# Designing a minibinder against a Sphingobacterium mobile element protein

The target was a mobile element protein from Sphingobacterium sp. JB170, possibly a single domain of it.

Target sequence: MDKYSTISYRTNRYSVPDRLVGKFIHVKILSRRIQIFELNDIVASHERSYKTHQWVICIEHYLRTFKQKPGALSGSVALASSVYLKQLFLTHFENEARDFIDLLDYCHKNQINNEQLEAVVNRLNASGVRQLSTEMIIVLLGNQSIPTPPIPFDHIAHLSKKQLSEQTSLLN

Starting binder, 77 residues: SSEVEELIADFPEELQEIVLEAYERYLETGEPTGVLVKVYEDDDEDEEPRYVLDARIENGFLQIPYSSAEAEALLNQ

The predicted pose of the binder on its target:
Amino acid sequence: MDKYSTISYRTNRYSVPDRLVGKFIHVKILSRRIQIFELNDIVASHERSYKTHQWVICIEHYLRTFKQKPGALSGSVALASSVYLKQLFLTHFENEARDFIDLLDYCHKNQINNEQLEAVVNRLNASGVRQLSTEMIIVLLGNQSIPTPPIPFDHIAHLSKKQLSEQTSLLN
Amino acid sequence: SSEVEELIADFPEELQEIVLEAYERYLETGEPTGVLVKVYEDDDEDEEPRYVLDARIENGFLQIPYSSAEAEALLNQ
Repeated sequence: MDKYSTISYRTNRYSVPDRLVGKFIHVKILSRRIQIFELNDIVASHERSYKTHQWVICIEHYLRTFKQKPGALSGSVALASSVYLKQLFLTHFENEARDFIDLLDYCHKNQINNEQLEAVVNRLNASGVRQLSTEMIIVLLGNQSIPTPPIPFDHIAHLSKKQLSEQTSLLN
Repeated sequence: SSEVEELIADFPEELQEIVLEAYERYLETGEPTGVLVKVYEDDDEDEEPRYVLDARIENGFLQIPYSSAEAEALLNQ
């Protein structure tokens, strides 16, 4: 898909957050890790591959691109780099790329790995749900013990006012 | 390009790839770009890196300061 969001080292490609394409980056090549920095902030860390011609891809590095061009997801190297995510997409999200991108974004923001995601998907499939959606998956992910940062007090007040307005509208 | 490839031909091949990728990004965006690469012998960042490559591409020029332990990398530090 796009070597523009990768750095090559010894025939292996390592993804870089797509917002950093064309910007200055600092790359530390260690024996077990490849680390990418924006100034002094680490923005990516990959397990170093000693194979050849491998793509070490973190799909969240491409979410900004996919949000702008959802049709690019299905044929992307980023999706192909994860057997599980590609299978999940083809099974439940093939015609719902935007919904799948929302799921990936949620998982990234909440530090949910593929094992946690697969566990929730398996529970839904076992319960007889044939067609999954991001909304269904997020509900179950949110019910597991995955901490979220507390909402600041001023933010909570704004949300409460919005919720009251919507509930009043529904009662009419 | 072949001209960039000639300029970096004496670099380790793995660092040549990094320079070529950065140059290709510059050609596509037209924006100044660059990459600082530090290669270490192990995971101990407190030791000196084995190689340091500071590739900068702007205004149609490629600047690629390069040093290694073998090439007196300490002269610039």

The site centred on an exposed β-strand of the target, from Ile25 to Ile29, whose backbone paired with the binder's first strand. Beside it, target residues including Ser8, Tyr9, Arg10 and Arg13 met the binder's second helix. All structures and binding effects described here were computed, not measured.

Each step made one substitution in the running best, initially the starting binder.

## Step 1: D43S

The model indicated that D43S left the interface about as strong as before. In a binder loop, Asp43 had hydrogen-bonded to the target's Ser31 and Arg32 and rested against Arg32, whereas serine only grazed Ser31. Elsewhere, binder Thr33 gained a hydrogen bond to the backbone of target Gly22, and binder Glu24 lost its salt bridge to target Lys3. The aspartate's contacts seemed dispensable, but the substitution was not kept.

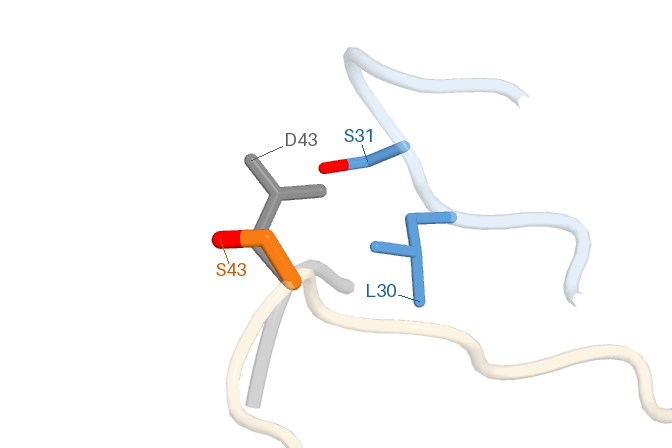
D43S near target Leu30 and Ser31, with the old binder laid onto the new pose, the old side chain gray, the new one orange and target residues blue. Throughout, dashed lines are the polar contacts of just the one model drawn; the text goes by what most predictions agree on, which may be fewer bonds.

## Step 2: I18R

Swapping in I18R was predicted to give a far weaker binder. Ile18, on the binder's second helix, had lightly touched target Ser8 and Tyr9; with arginine, the binder could not be placed reliably. A long, charged side chain probably disrupted hydrophobic packing that positioned the helix. Isoleucine stayed.

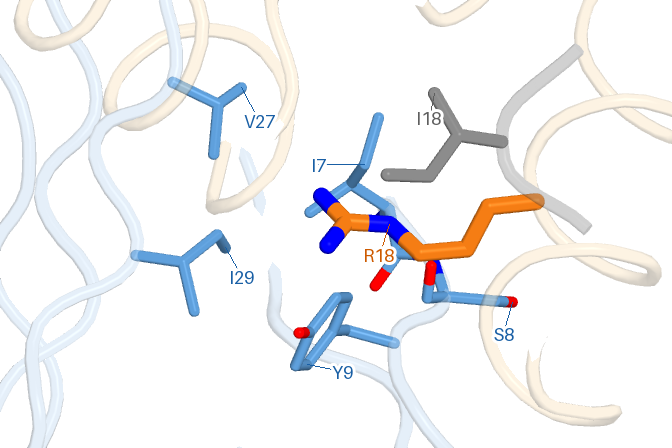
I18R laid onto the earlier pose, near target Ile7, Ser8, Tyr9, Val27 and Ile29.

## Step 3: E17A

For E17A, predicted affinity was essentially flat. Binder Glu17, on the same helix, had leaned on target Ser8, which alanine scarcely reached. That packing apparently contributed little, and the running best was unchanged.

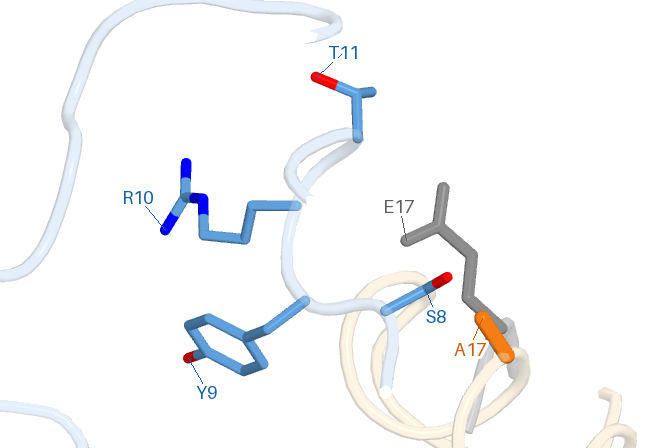
E17A beside target Ser8, Tyr9, Arg10 and Thr11.

## Step 4: L36I

Introduced into the binder's first strand, L36I was neutral for modelled binding. Like leucine, isoleucine made backbone hydrogen bonds to target Ile25 and Val27 and lay against His26, although the salt bridge from binder Glu24 to target Lys3 disappeared. A similar hydrophobic side chain seemed to serve the strand pairing equally well. Leucine was retained.

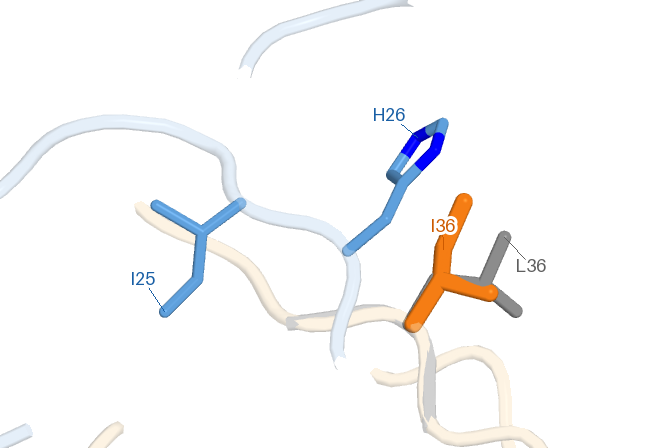
L36I beside target Ile25 and His26.

## Step 5: L15D

The L15D variant's computed binding was far weaker than that of the running best. Leu15, in the binder's second helix, had only brushed target Tyr9, yet aspartate left no trustworthy complex. Leucine may have supported the binder's own core, where burying a charge would be costly. The substitution was dropped.

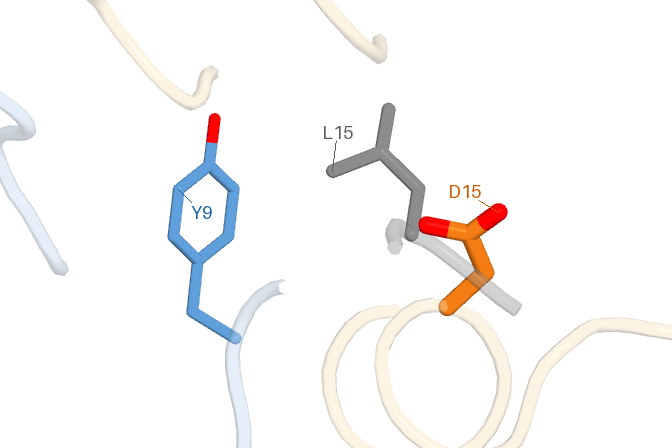
L15D beside target Tyr9.

## Step 6: Y40I

According to the model, Y40I greatly weakened the interface. Just beyond the binder's first strand, Tyr40 had lain against target Lys28 and Leu30 while its backbone bonded to Ile29. The variant's placement was uncertain. Plausibly, a shorter, branched side chain could not cover the surface that the aromatic ring had spanned, and tyrosine stayed.

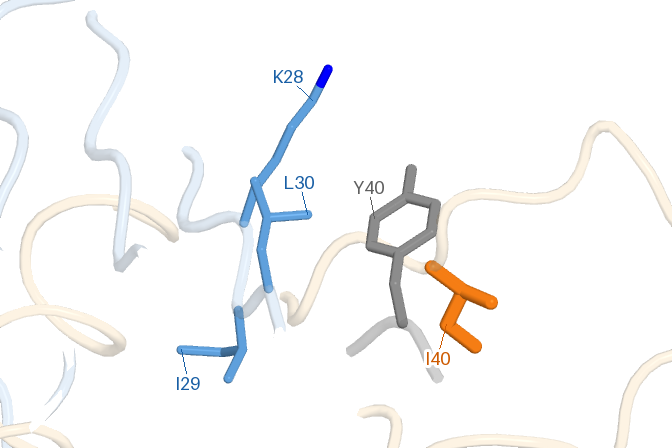
Y40I laid onto the earlier pose, near target Lys28, Ile29 and Leu30.

## Step 7: G34D

With G34D swapped in, the design was expected to bind much more weakly. Gly34, in the binder's first strand, had paired with the backbone of target Ile25; aspartate yielded no dependable arrangement. Glycine fits tight spaces and permits unusual backbone angles, and either property might have mattered here. It was retained.

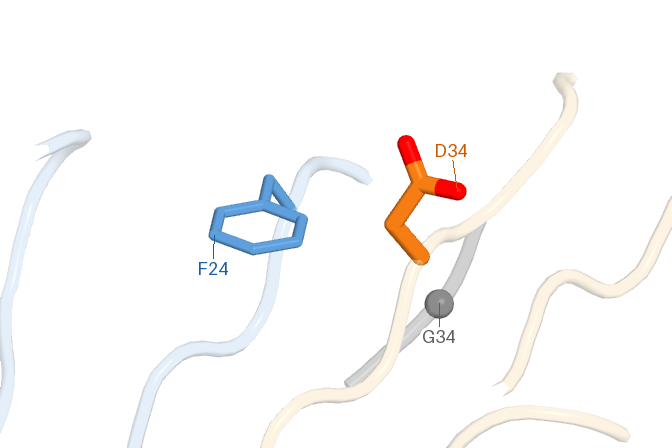
G34D beside target Phe24.

## Step 8: V39F

Predicted affinity went down with V39F. Val39, on the binder's pairing strand, had nestled against target Ile29, and the phenylalanine variant could not be positioned with confidence. The ring was probably too bulky for a space suited to valine, so the substitution was not adopted.

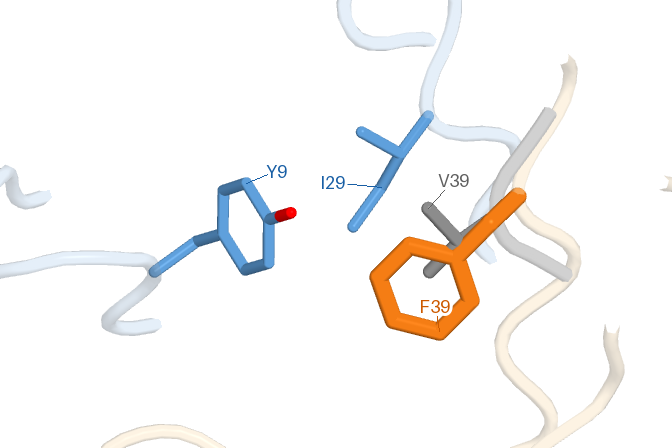
V39F beside target Tyr9 and Ile29.

## Step 9: V35N

Placed in the same strand, V35N was a major setback for predicted binding. Binder Val35 had made hydrophobic contact with target Ile25, whereas asparagine gave no convincing complex. Its polar amide likely suited both that surface and the strand conformation less well. Valine stayed.

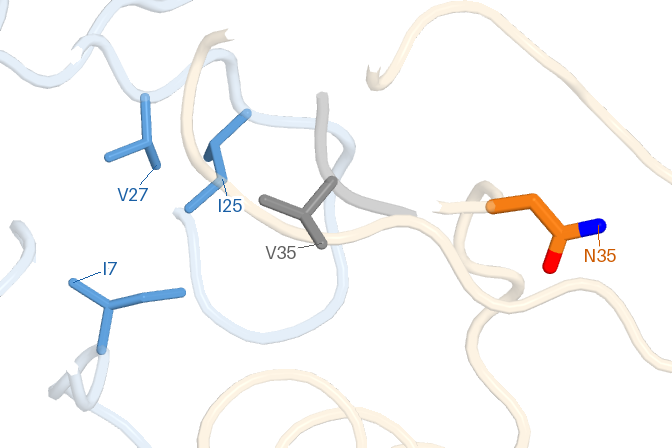
V35N laid onto the earlier pose, near target Ile7, Ile25 and Val27.

## Step 10: E21Y

For the E21Y variant, modelled binding fell far below that of the running best. Glu21, on the binder's second helix, had formed a salt bridge with target Arg13; with tyrosine, the docking became unreliable. Lost charge, added bulk or both could have been responsible. Glutamate was kept.

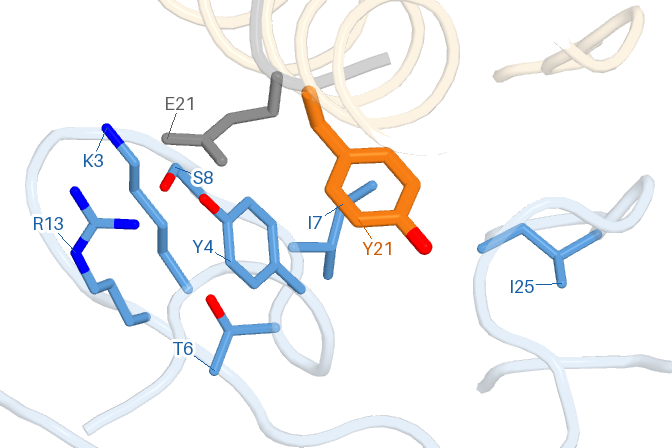
E21Y laid onto the earlier pose, near target residues including Tyr4, Thr6, Ser8 and Arg13.

## Step 11: K38I

The model found that K38I severely weakened the interface. In the binder's first strand, Lys38 had rested on target His26 and paired with the backbone of Val27 and Ile29. Although isoleucine generally favors strands, no reliable complex emerged. A branched hydrophobic group may have fitted poorly among polar neighbours, and the variant was set aside.

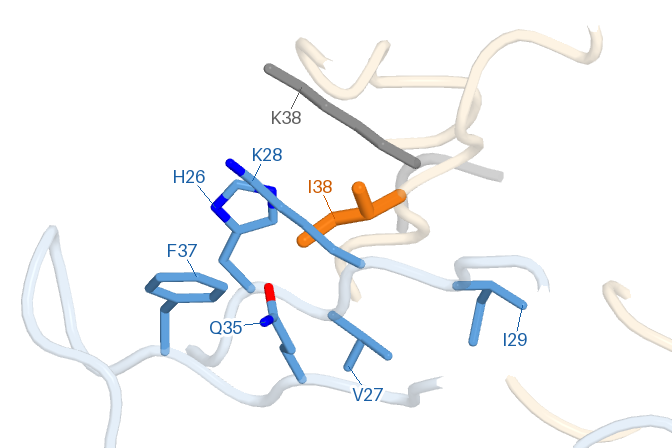
K38I laid onto the earlier pose, near target residues including His26, Val27, Lys28 and Ile29.

## Step 12: V37A

Swapping in V37A left a far weaker binder in the prediction. Binder Val37, midway along the pairing strand, had made only glancing contact with target Val27 and Ile29, but alanine left the binding geometry unresolved. Trimming valine may have loosened hydrophobic packing or destabilised the strand. Valine remained.

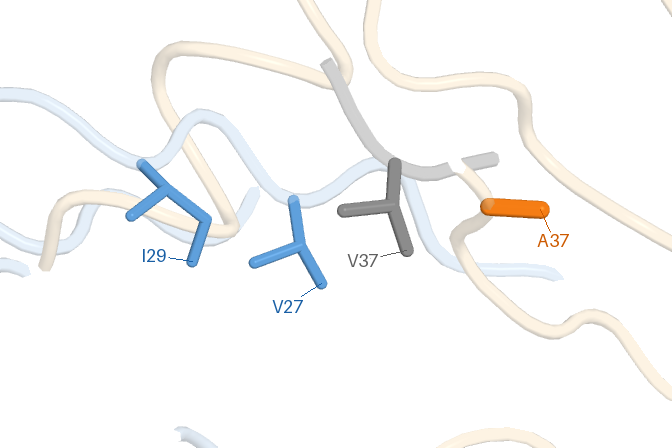
V37A laid onto the earlier pose, near target Val27 and Ile29.

## Step 13: A55F

With A55F, predicted affinity went up. At this position in the binder's second strand, neither residue touched the target consistently. The pose shifted, bringing binder Glu21 near the like-charged target Asp2 and breaking the salt bridge from binder Glu24 to target Lys3. These contacts did not explain the gain; phenylalanine perhaps improved packing within the binder. The variant became the running best.

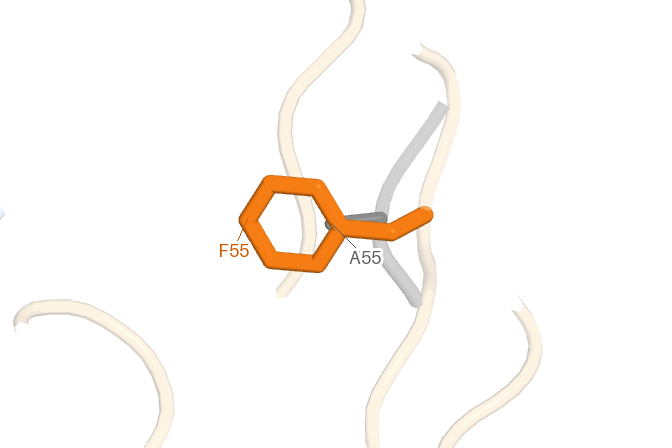
A55F, with no target residue close enough to be drawn.

## Step 14: K38E

Introduced alongside Phe55, K38E was an improvement for computed binding. In the binder's first strand, glutamate preserved lysine's backbone bonds to target Val27 and Ile29 and its contact with His26, while adding a hydrogen bond to that histidine. The pose shifted again, separating binder Glu21 from target Asp2.

Given the loss with isoleucine, the position seemed to favor a long polar side chain, especially one able to bond with the histidine. A negative charge may also have suited nearby target Lys28. K38E was carried forward.

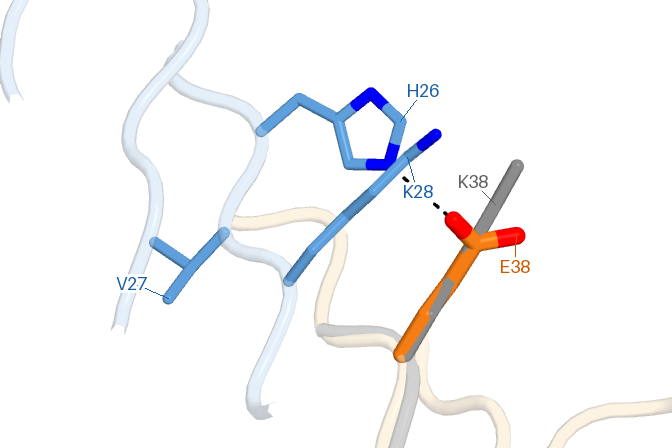
K38E near target His26, Val27 and Lys28, with the old binder laid onto the new pose.

## Step 15: D43K

The D43K variant's predicted binding was stronger than that of the running best. Binder Asp43 had engaged target Ser31 and Arg32, whereas lysine made no lasting target contact. In the same loop, binder Glu41 gained a hydrogen bond to target Tyr9 and a salt bridge to Arg10. Farther away, binder Arg25 settled against target Val21. Meanwhile, binder Glu17 lost hydrogen bonds to the backbone of target Arg10 and Thr11, and binder Ile18 lost its packing against target Ile7.

Lysine may have favored a more useful loop arrangement. Removing aspartate had not been enough with serine, although that comparison preceded the other retained substitutions. D43K was kept.

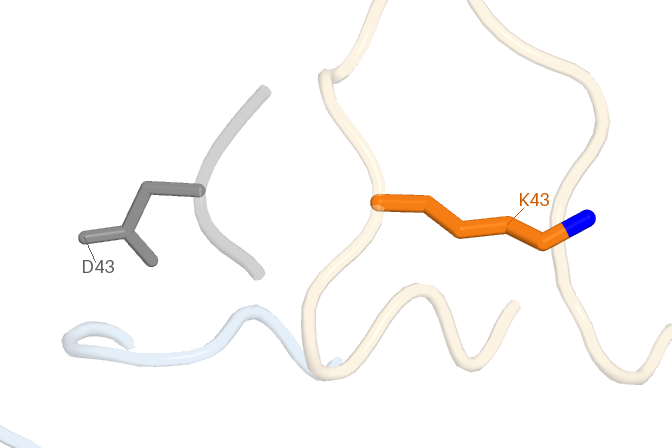
D43K with the old binder laid onto the new pose and no target residue close enough to be drawn.

## The resulting design

The overall best design combined A55F, K38E and D43K. Its predicted binding was far better than the starting binder's, and its interface was modelled with confidence.

Final sequence: SSEVEELIADFPEELQEIVLEAYERYLETGEPTGVLVEVYEDKDEDEEPRYVLDFRIENGFLQIPYSSAEAEALLNQ

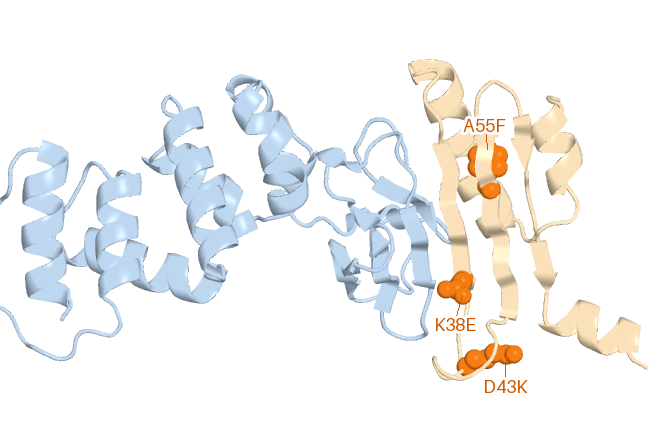
The whole final complex, with the target pale blue, the binder pale orange and the side chains changed by A55F, K38E and D43K as orange spheres.

## What this target wanted from a binder

The predictions favored a binder strand paired along target Ile25 to Ile29, with glycine at binder position 34, compact hydrophobic valines at 35, 37 and 39, and leucine or isoleucine at 36. Glutamate at 38 suited target His26, and aromatic Tyr40 on the binder covered target Lys28 and Leu30. In the binder's loop, lysine was favored at 43, with Glu41 reaching target Arg10 and Arg48 in the final complex.

Elsewhere in the binder, the predictions favored hydrophobic Leu15, Ile18 and Phe55, probably as structural support. Position 17 tolerated alanine, while position 21 preferred glutamate, which ended up hydrogen-bonded to target Ser8.

They disfavored charge at binder positions 15, 18 and 34, aromatic bulk at 21 and 39, a polar amide at 35, a smaller side chain at 37, and isoleucine at 38 or 40. Having little direct contact with the target did not make a position safe to change.